Designing a minibinder for a Streptomyces DUF4913 protein

The target is a DUF4913 domain-containing protein from an unclassified Streptomyces.

Target sequence: MEGSAYAHSLRQLTLWTHHVLLPVYGREVTSAAPWCARWWEHPEAVALLHGLWLAWGDLTGPGSTMTGPANWHRDYLYNVLDHLRAPQGPFAGCKPNTHRPKESPTVAAVDPFGPVPPPA

Starting binder sequence: PNEELEALYRAYSRELERAEEFLVHHGRSLENFEDFAEGLMRMAREEMERVLAEDPGAREQFERLLRRLEEEAERAVREFARRRAQ

Predicted structure:
């Protein structure tokens, strides 16, 4: 089931994030460089961290080229961390003990590429 | 043999090896790696048990692969400790 596969992927991502990524690259949390303790409740953070984790596997793992780790840092790690920790990024307004969910923008209730109603 | 069990073994074995090398290289504590390895093995067992539930005839394969993975994790922890002491 899709939900079960997603839950397992999120568990693996969480394990990696908490025990591999943050111990090495975690920095002090401030309002100017926020980090939400409940990052998994931010879909944008999940998407960015998931991509970072997959790139980590390709670029730093066994069989990667000698330049893979440098490419991962340059092309993925710093970009993702800069986006996540931006003062107006996905964690904006979150405090160490308080998660602040983000509101999605309002969108029109139409299917712009769906079937067109028959002409009157 | 159940191919999904083999794929799970390979994926978890690779992740374990990658995390060991990465964390040693970055000077992380043994406790850091032990916490990772413990979580990874728990997840591996859960996923492999799910596959076994769908294919009970694969029990011998399941036990062999899980034992092998657990032995790899134990060896990785010992090697981590040795490398950190240097």
């Amino acid at each position: 089931m899709e939900g079960s596969a997603y839950a397992h992927s999120l568990r693996q991502l969480t394990l990696w994030t908490h025990h591999v990524l943050l111990p090495v690259y975690g920095r002090e949390v401030t309002s100017a460089a926020p980090w939400c303790a409940r990052w998994w409740e931010h879909p944008e953070a999940v998407a960015l961290l998931h991509g970072l984790w997959l790139a980590w596997g390709d670029l730093t793992g066994p069989g990667s080229t000698m330049t893979g780790p440098a490419n991962w840092h340059r092309d993925y790690l710093y970009n993702v961390l800069d986006h996540l920790r931006a003062p107006q990024g996905p964690f904006a307004g979150c405090k160490p003990n308080t998660h602040r969910p983000k509101e999605s923008p309002t969108v029109a209730a139409v299917d712009p590429f769906g079937p067109v109603p028959p002409p009157a | 043999p159940n191919e999904e069990l083999e794929a799970l073994y390979r994926a978890y074995s690779r992740e374990l090896e990658r995390a060991e090398e990465f964390l040693v290289h970055h000077g992380r504590s043994l406790e850091n790696f032990e916490d990772f390895a413990e979580g990874l093995m728990r997840m591996a067992r859960e996923e492999m048990e799910r596959v076994l539930a769908e294919d009970p005839g694969a029990r011998e394969q399941f036990e062999r692969l899980l034992r092998r993975l657990e032995e790899e994790a134990e060896r990785a922890v010992r090697e981590f400790a040795r490398r950190r002491a240097q």

All structures and binding effects here are model predictions, not experimental findings.

Problem: The first step edits the binder from E to G at position 15 and F to M at position 36. E15 hydrogen-bonds to target W53, and F36 rests against target L15, H19 and V20. Does this damage the interface?

Solution: Yes, predicted binding suffers badly, and no reliable complex emerges. Glycine cannot keep the side-chain bond and tends to loosen helices, though either edit could be responsible. The starting design remains the parent sequence.

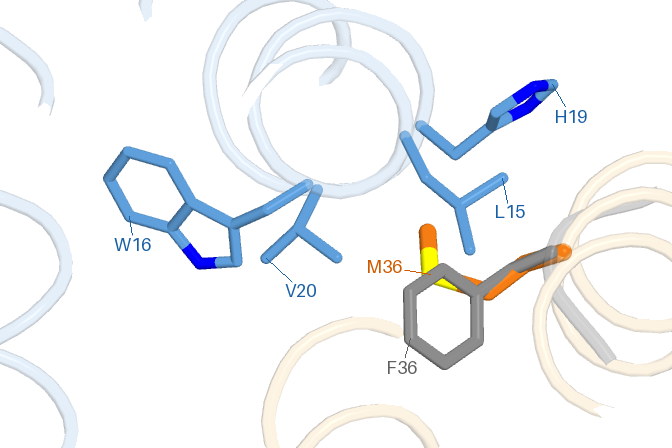
F to M at position 36 near target L15, W16, H19 and V20, with the old side chain gray, the new one orange and target residues blue. Dashes in these pictures mark polar contacts in a single prediction; the text goes by what most predictions agree on, which may be fewer bonds.

Problem: Take L to K at position 23 and R to T at position 50. L23 grazes target H19 and V20, while R50 hydrogen-bonds to target H8. Is binding up, down or flat?

Solution: Sharply down, the model predicts, with no convincing placement. Lysine may bring charge into a greasy spot, and threonine may fall short of the histidine. Neither is kept.

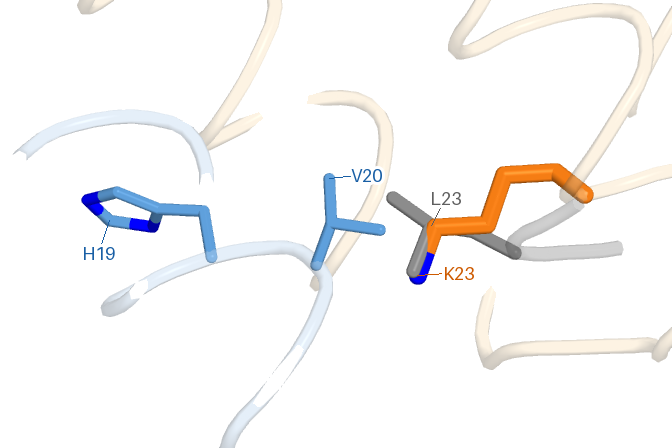
L to K at position 23 beside target H19 and V20.

Problem: Consider Y to N at position 12, F to L at position 36 and E to Q at position 47. Y12 and E47 hydrogen-bond to target Q12, E47 also touches target H8, and F36 covers target L15, H19 and V20. Would you expect these edits to destabilise the complex?

Solution: No, predicted stability stays about the same. The bonds to target Q12 disappear, so they seem dispensable here. Leucine still covers target L15 and H19, and glutamine still meets target H8. The parent sequence stands.

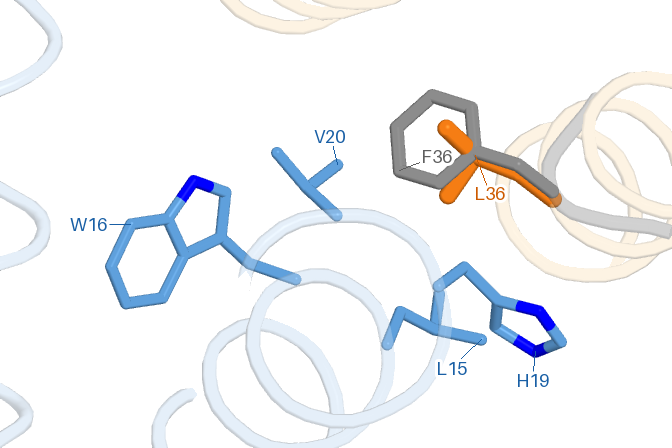
F to L at position 36 near target L15, W16, H19 and V20.

Problem: This step makes R to Q at position 28 and G to A at position 39. R28, in a loop, lies against target P23 and V24 and hydrogen-bonds to the former's backbone. G39 skims target L15. Gain or loss for binding?

Solution: A predicted gain, and this becomes the parent sequence. Q28 keeps the packing without the bond, while A39 meets target H19. Alanine may fill a small gap and steady the second helix, but its contribution is not isolated.

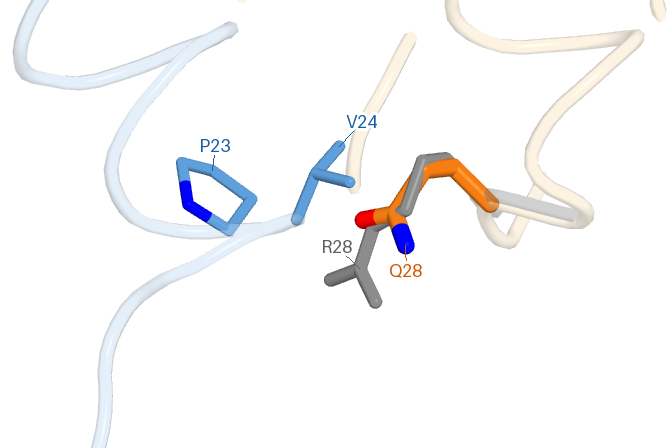
R to Q at position 28 beside target P23 and V24.

Problem: Next come N to K at position 32 and M to F at position 43. N32 now has no lasting target contact, while M43 lies against target R11, T14 and L15. Is the interface damaged?

Solution: No, binding is predicted to benefit, and both edits join the parent sequence. F43 meets the same neighbours, perhaps covering them better with its broad, rigid ring. K32 only brushes target P23. Elsewhere, binder F22 gains target T60 and W72, while binder Q28 loses its packing.

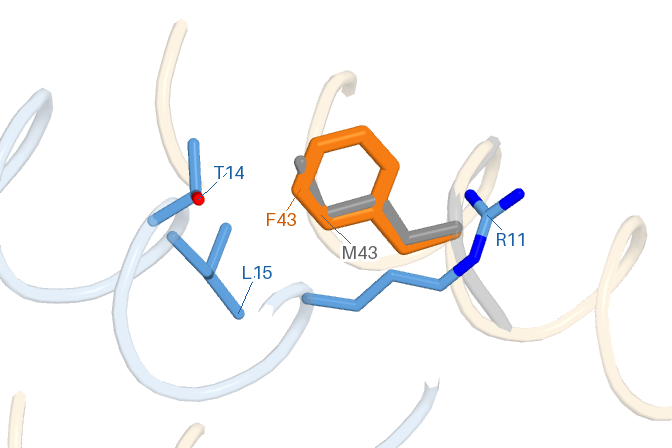
M to F at position 43 against target R11, T14 and L15.

Problem: Try A to S at position 19 and D to K at position 35. A19 lightly touches target V20 and W56, and D35 grazes target H19. Up, down or flat?

Solution: Flat, by prediction. Both contacts stay faint, which probably explains why a hydroxyl and a reversed charge matter little. Neither is kept.

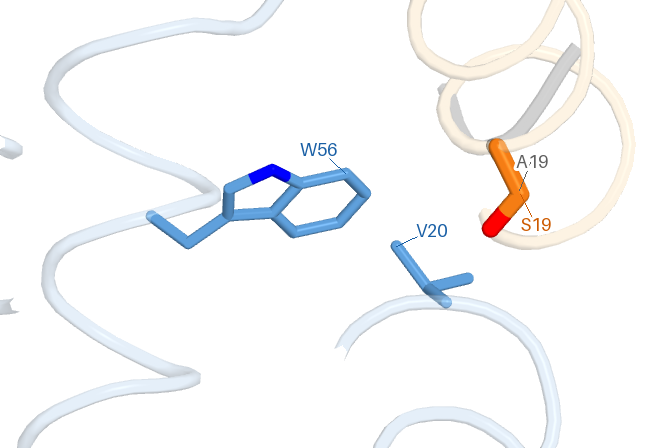
A to S at position 19 near target V20 and W56.

Problem: Now pair E to K at position 20 with D to K at position 35. E20 has no regular target partner, and D35 skims target H19. Would you expect a less stable complex?

Solution: No, modelled stability holds. K20 finds no partner and K35 remains marginal, so charge seems unimportant at these sites. The parent sequence is unchanged.

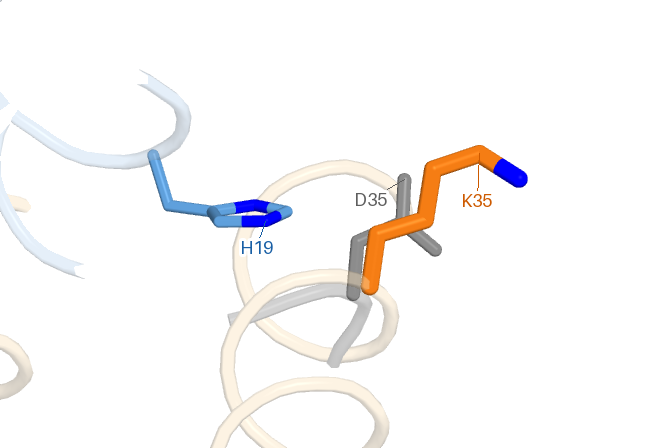
D to K at position 35 beside target H19.

Problem: The edits are F to I at position 22 and E to A at position 46. F22 nestles among target V20, Y25, W56, T60 and W72, and E46 forms a salt bridge with target R11. Gain or loss?

Solution: A heavy predicted loss, with no trustworthy complex, so both are dropped. Isoleucine probably cannot fill the aromatic pocket as a ring does, and alanine cannot pair with arginine.

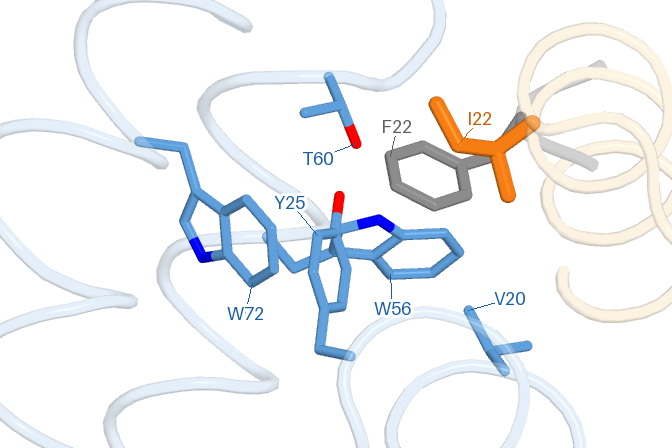
F to I at position 22 among target V20, Y25, W56, T60 and W72.

Problem: Take L to I at position 8, F to M at position 22 and E to R at position 46. L8 touches target H8, F22 fills the pocket around target W56, and E46 pairs with target R11. Does the interface suffer?

Solution: Yes, severely in the prediction. I8 loses contact, M22 no longer reaches target Y25 or T60, and R46 puts positive charge beside target R11. Poorer filling and repulsion may both contribute. None is kept.

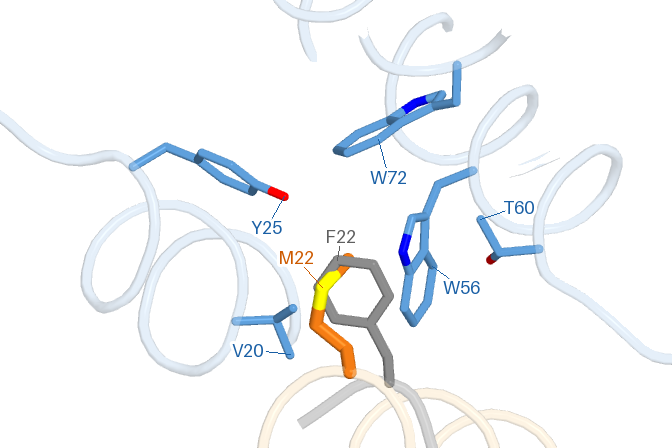
F to M at position 22 among target V20, Y25, W56, T60 and W72.

Problem: This step makes A to L at position 11 and R to M at position 18. A11 grazes target H8 and Q12, and R18 lies across target W56 and G57. Is binding up, down or flat?

Solution: Down, as modelled, so the parent sequence stays. L11 presses on target Q12, and M18 adds target G61 and P62, although binder L8 loses target H8. The contacts do not readily explain the decline; arginine's charged tip may suit the tryptophan ring better.

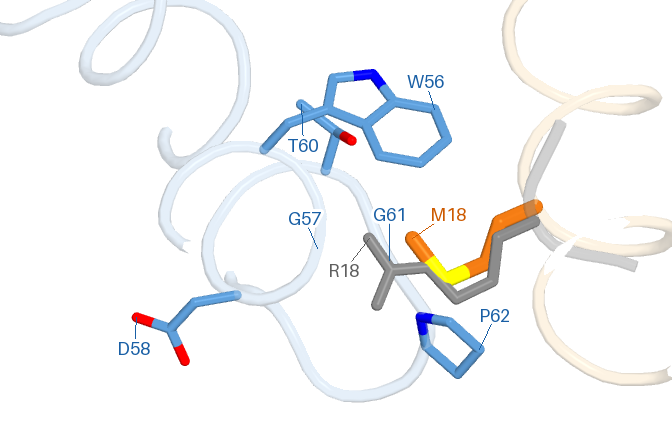
R to M at position 18 near target W56, G57, D58, T60, G61 and P62.

Problem: Combine A to S at position 19 with D to E at position 35. A19 brushes target V20 and W56, and D35 brushes target H19. Would you expect this to destabilise the complex?

Solution: No, predicted stability hardly moves. These mild substitutions leave the same light contacts, and neither is carried forward.

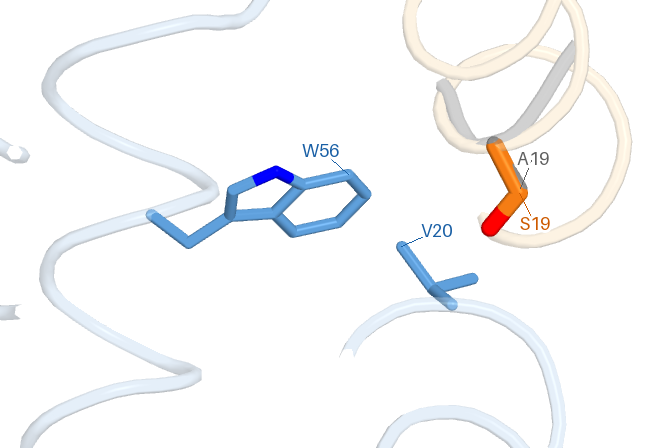
A to S at position 19 beside target V20 and W56.

Problem: Consider Y to Q at position 12, F to A at position 43 and A to S at position 44. Y12 rests on target Q12 and L15, F43 covers target R11, T14 and L15, and A44 has no stable target contact. Gain or loss?

Solution: A large predicted loss, without a credible complex. Removing both rings probably uncovers target L15. Since position 12 has already tolerated asparagine, position 43 is the stronger suspect. All are discarded.

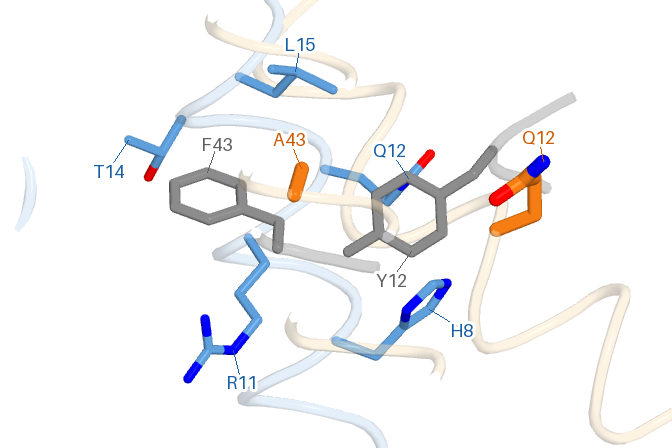
Y to Q at position 12 and F to A at position 43 near target H8, R11, Q12, T14 and L15.

Problem: Next are D to V at position 35 and R to H at position 50. D35 skims target H19, and R50 by now has no persistent target contact. Do they damage the interface?

Solution: No, binding likely holds. V35 stays peripheral and H50 makes no steady contact, so little seems at stake. The parent sequence remains.

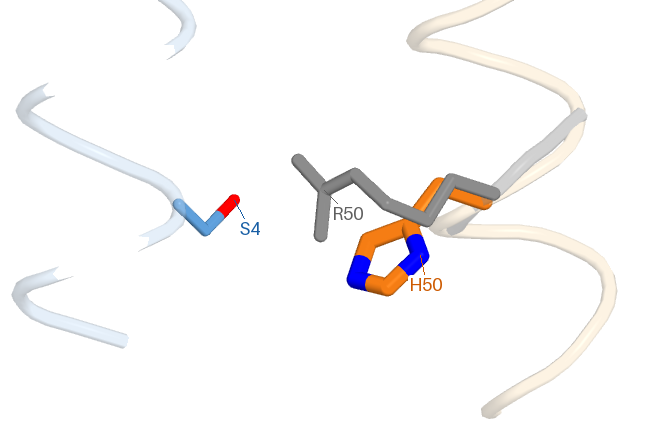
R to H at position 50 near target S4.

Problem: Try E to V at position 4, Y to H at position 12 and E to D at position 15. E4 grazes target S4, Y12 meets target Q12 and L15, and E15 hydrogen-bonds to target W53. Up, down or flat?

Solution: Far down in the prediction, with no dependable arrangement. Aspartate keeps the charge but may be too short to reach the tryptophan's NH, though the other edits could share the blame. None is kept.

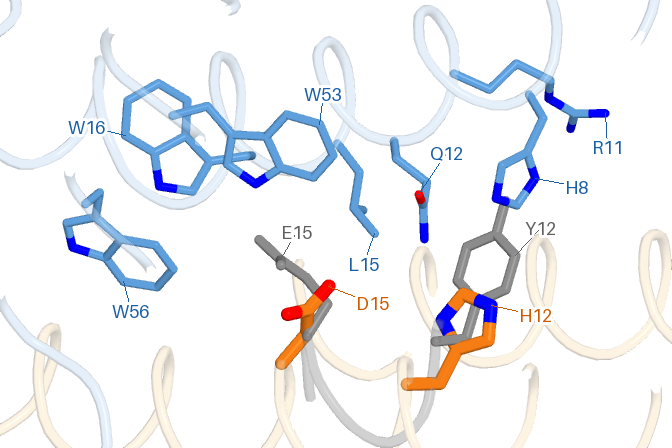
E to D at position 15 and Y to H at position 12 near target H8, R11, Q12, L15, W16, W53 and W56.

Problem: The edits are L to Y at position 8, A to S at position 11 and R to A at position 84. L8 lies against target H8, A11 brushes target H8 and Q12, and R84, on the third helix, has no steady target contact. Would you expect a less stable complex?

Solution: No, the complex is predicted to be stabilised, and this becomes the parent sequence. Y8 keeps the packing, and S11 hydrogen-bonds to target H8 and Q12. Binder E4 gains a bond to target S4, and binder E47 to the backbone of target H8. A84 makes no contact. This polar patch plausibly favors a small hydroxyl with a ring alongside, though the edits are not tested separately.

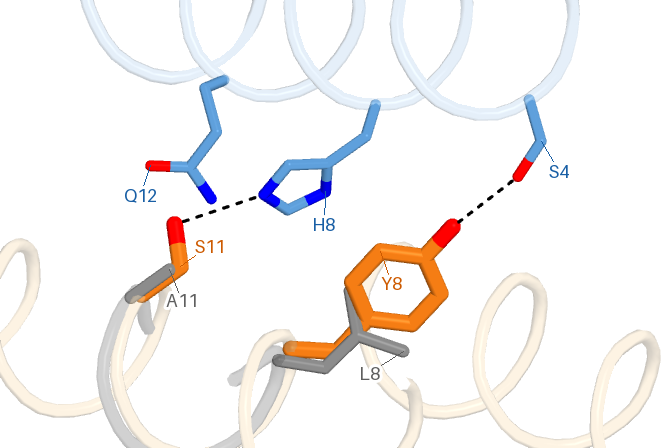
A to S at position 11 and L to Y at position 8 near target S4, H8 and Q12.

Problem: Take E to D at position 15 and F to I at position 36. E15 bonds to target W53, and F36 covers target L15 and H19. Gain or loss?

Solution: A steep predicted loss, with no reliable complex, so both are dropped. Short reach at position 15 is again suspect, but isoleucine's branching may also fit poorly where leucine is tolerated.

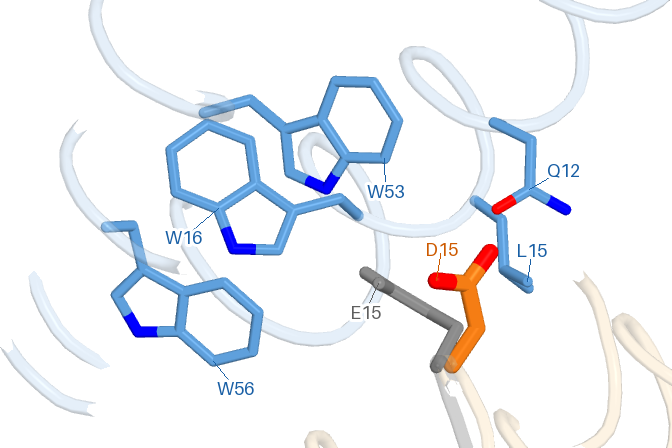
E to D at position 15 near target Q12, L15, W16, W53 and W56.

Problem: This step makes R to K at position 18 and E to I at position 47. R18 spans target W56 and G57, while E47 hydrogen-bonds to target H8 and forms a salt bridge with target R11. Is the interface damaged?

Solution: Yes, binding likely suffers, and the parent sequence stays. K18 retains only target W56. I47 touches target S4, A7 and H8, but that packing probably cannot replace the lost polar bonds.

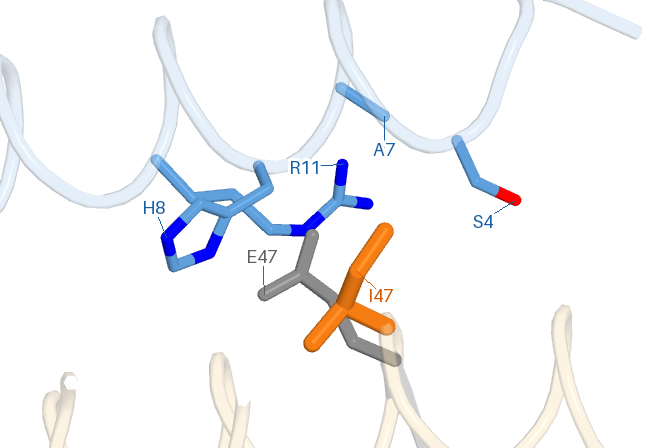
E to I at position 47 near target S4, A7, H8 and R11.

Problem: Consider Y to H at position 12, H to Y at position 26 and D to Y at position 35. Y12 rests on target H8, Q12 and L15, H26 meets target V24, and D35 grazes target H19. Up, down or flat?

Solution: Steeply down, the model predicts, with no convincing placement. Histidine may fit position 12 poorly, or the new tyrosines may crowd the interface edge; the cause is unresolved. None is kept.

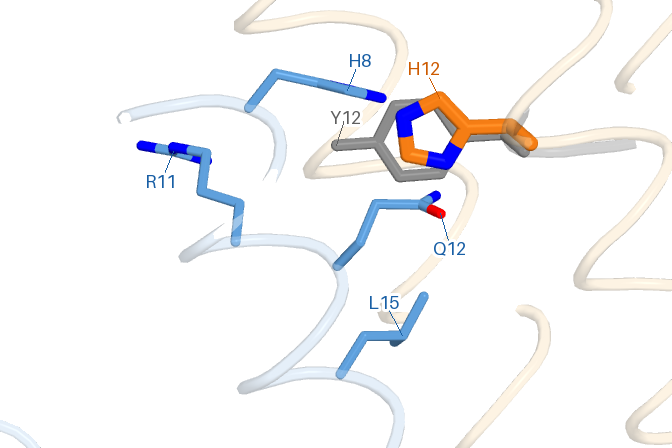
Y to H at position 12 near target H8, R11, Q12 and L15.

The best design carries Y8, S11, Q28, K32, A39, F43 and A84, and is predicted to bind far better than the start, with a confidently modelled interface.

Final binder sequence: PNEELEAYYRSYSRELERAEEFLVHHGQSLEKFEDFAEALMRFAREEMERVLAEDPGAREQFERLLRRLEEEAERAVREFARRAAQ

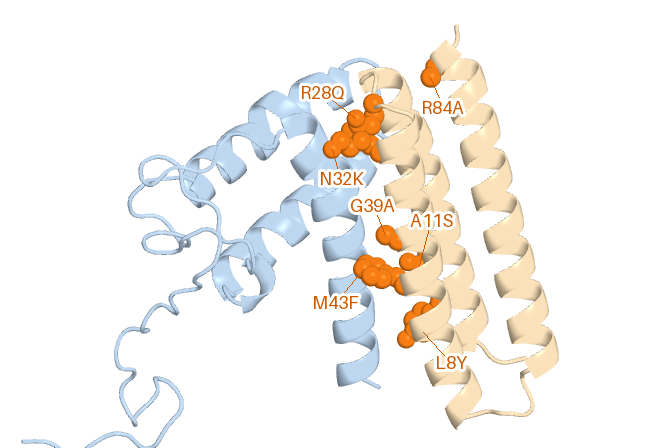
The final complex, with the target pale blue, the binder pale orange and side chains differing from the start as orange spheres.

The predictions favor a hydrophobic core across the binder's first two helices: F22 in the pocket around target Y25 and W56, L23 on target V20, and Y12, F36, L40 and F43 around target L15, with a small A39 against target H19. Around that core, they favor a full-length glutamate at position 15 for target W53, arginine at 18 over target W56, a ring at 8 and a hydroxyl at 11 for target H8, and acids at 46 and 47 near target R11.

They disfavor shortening position 15, removing the rings at 22 or 43, and placing positive charge at 23 or 46, although each warning rests on combined edits. Binder positions 19, 20 and 35 appear more forgiving, with bulky tyrosine at 35 still in doubt.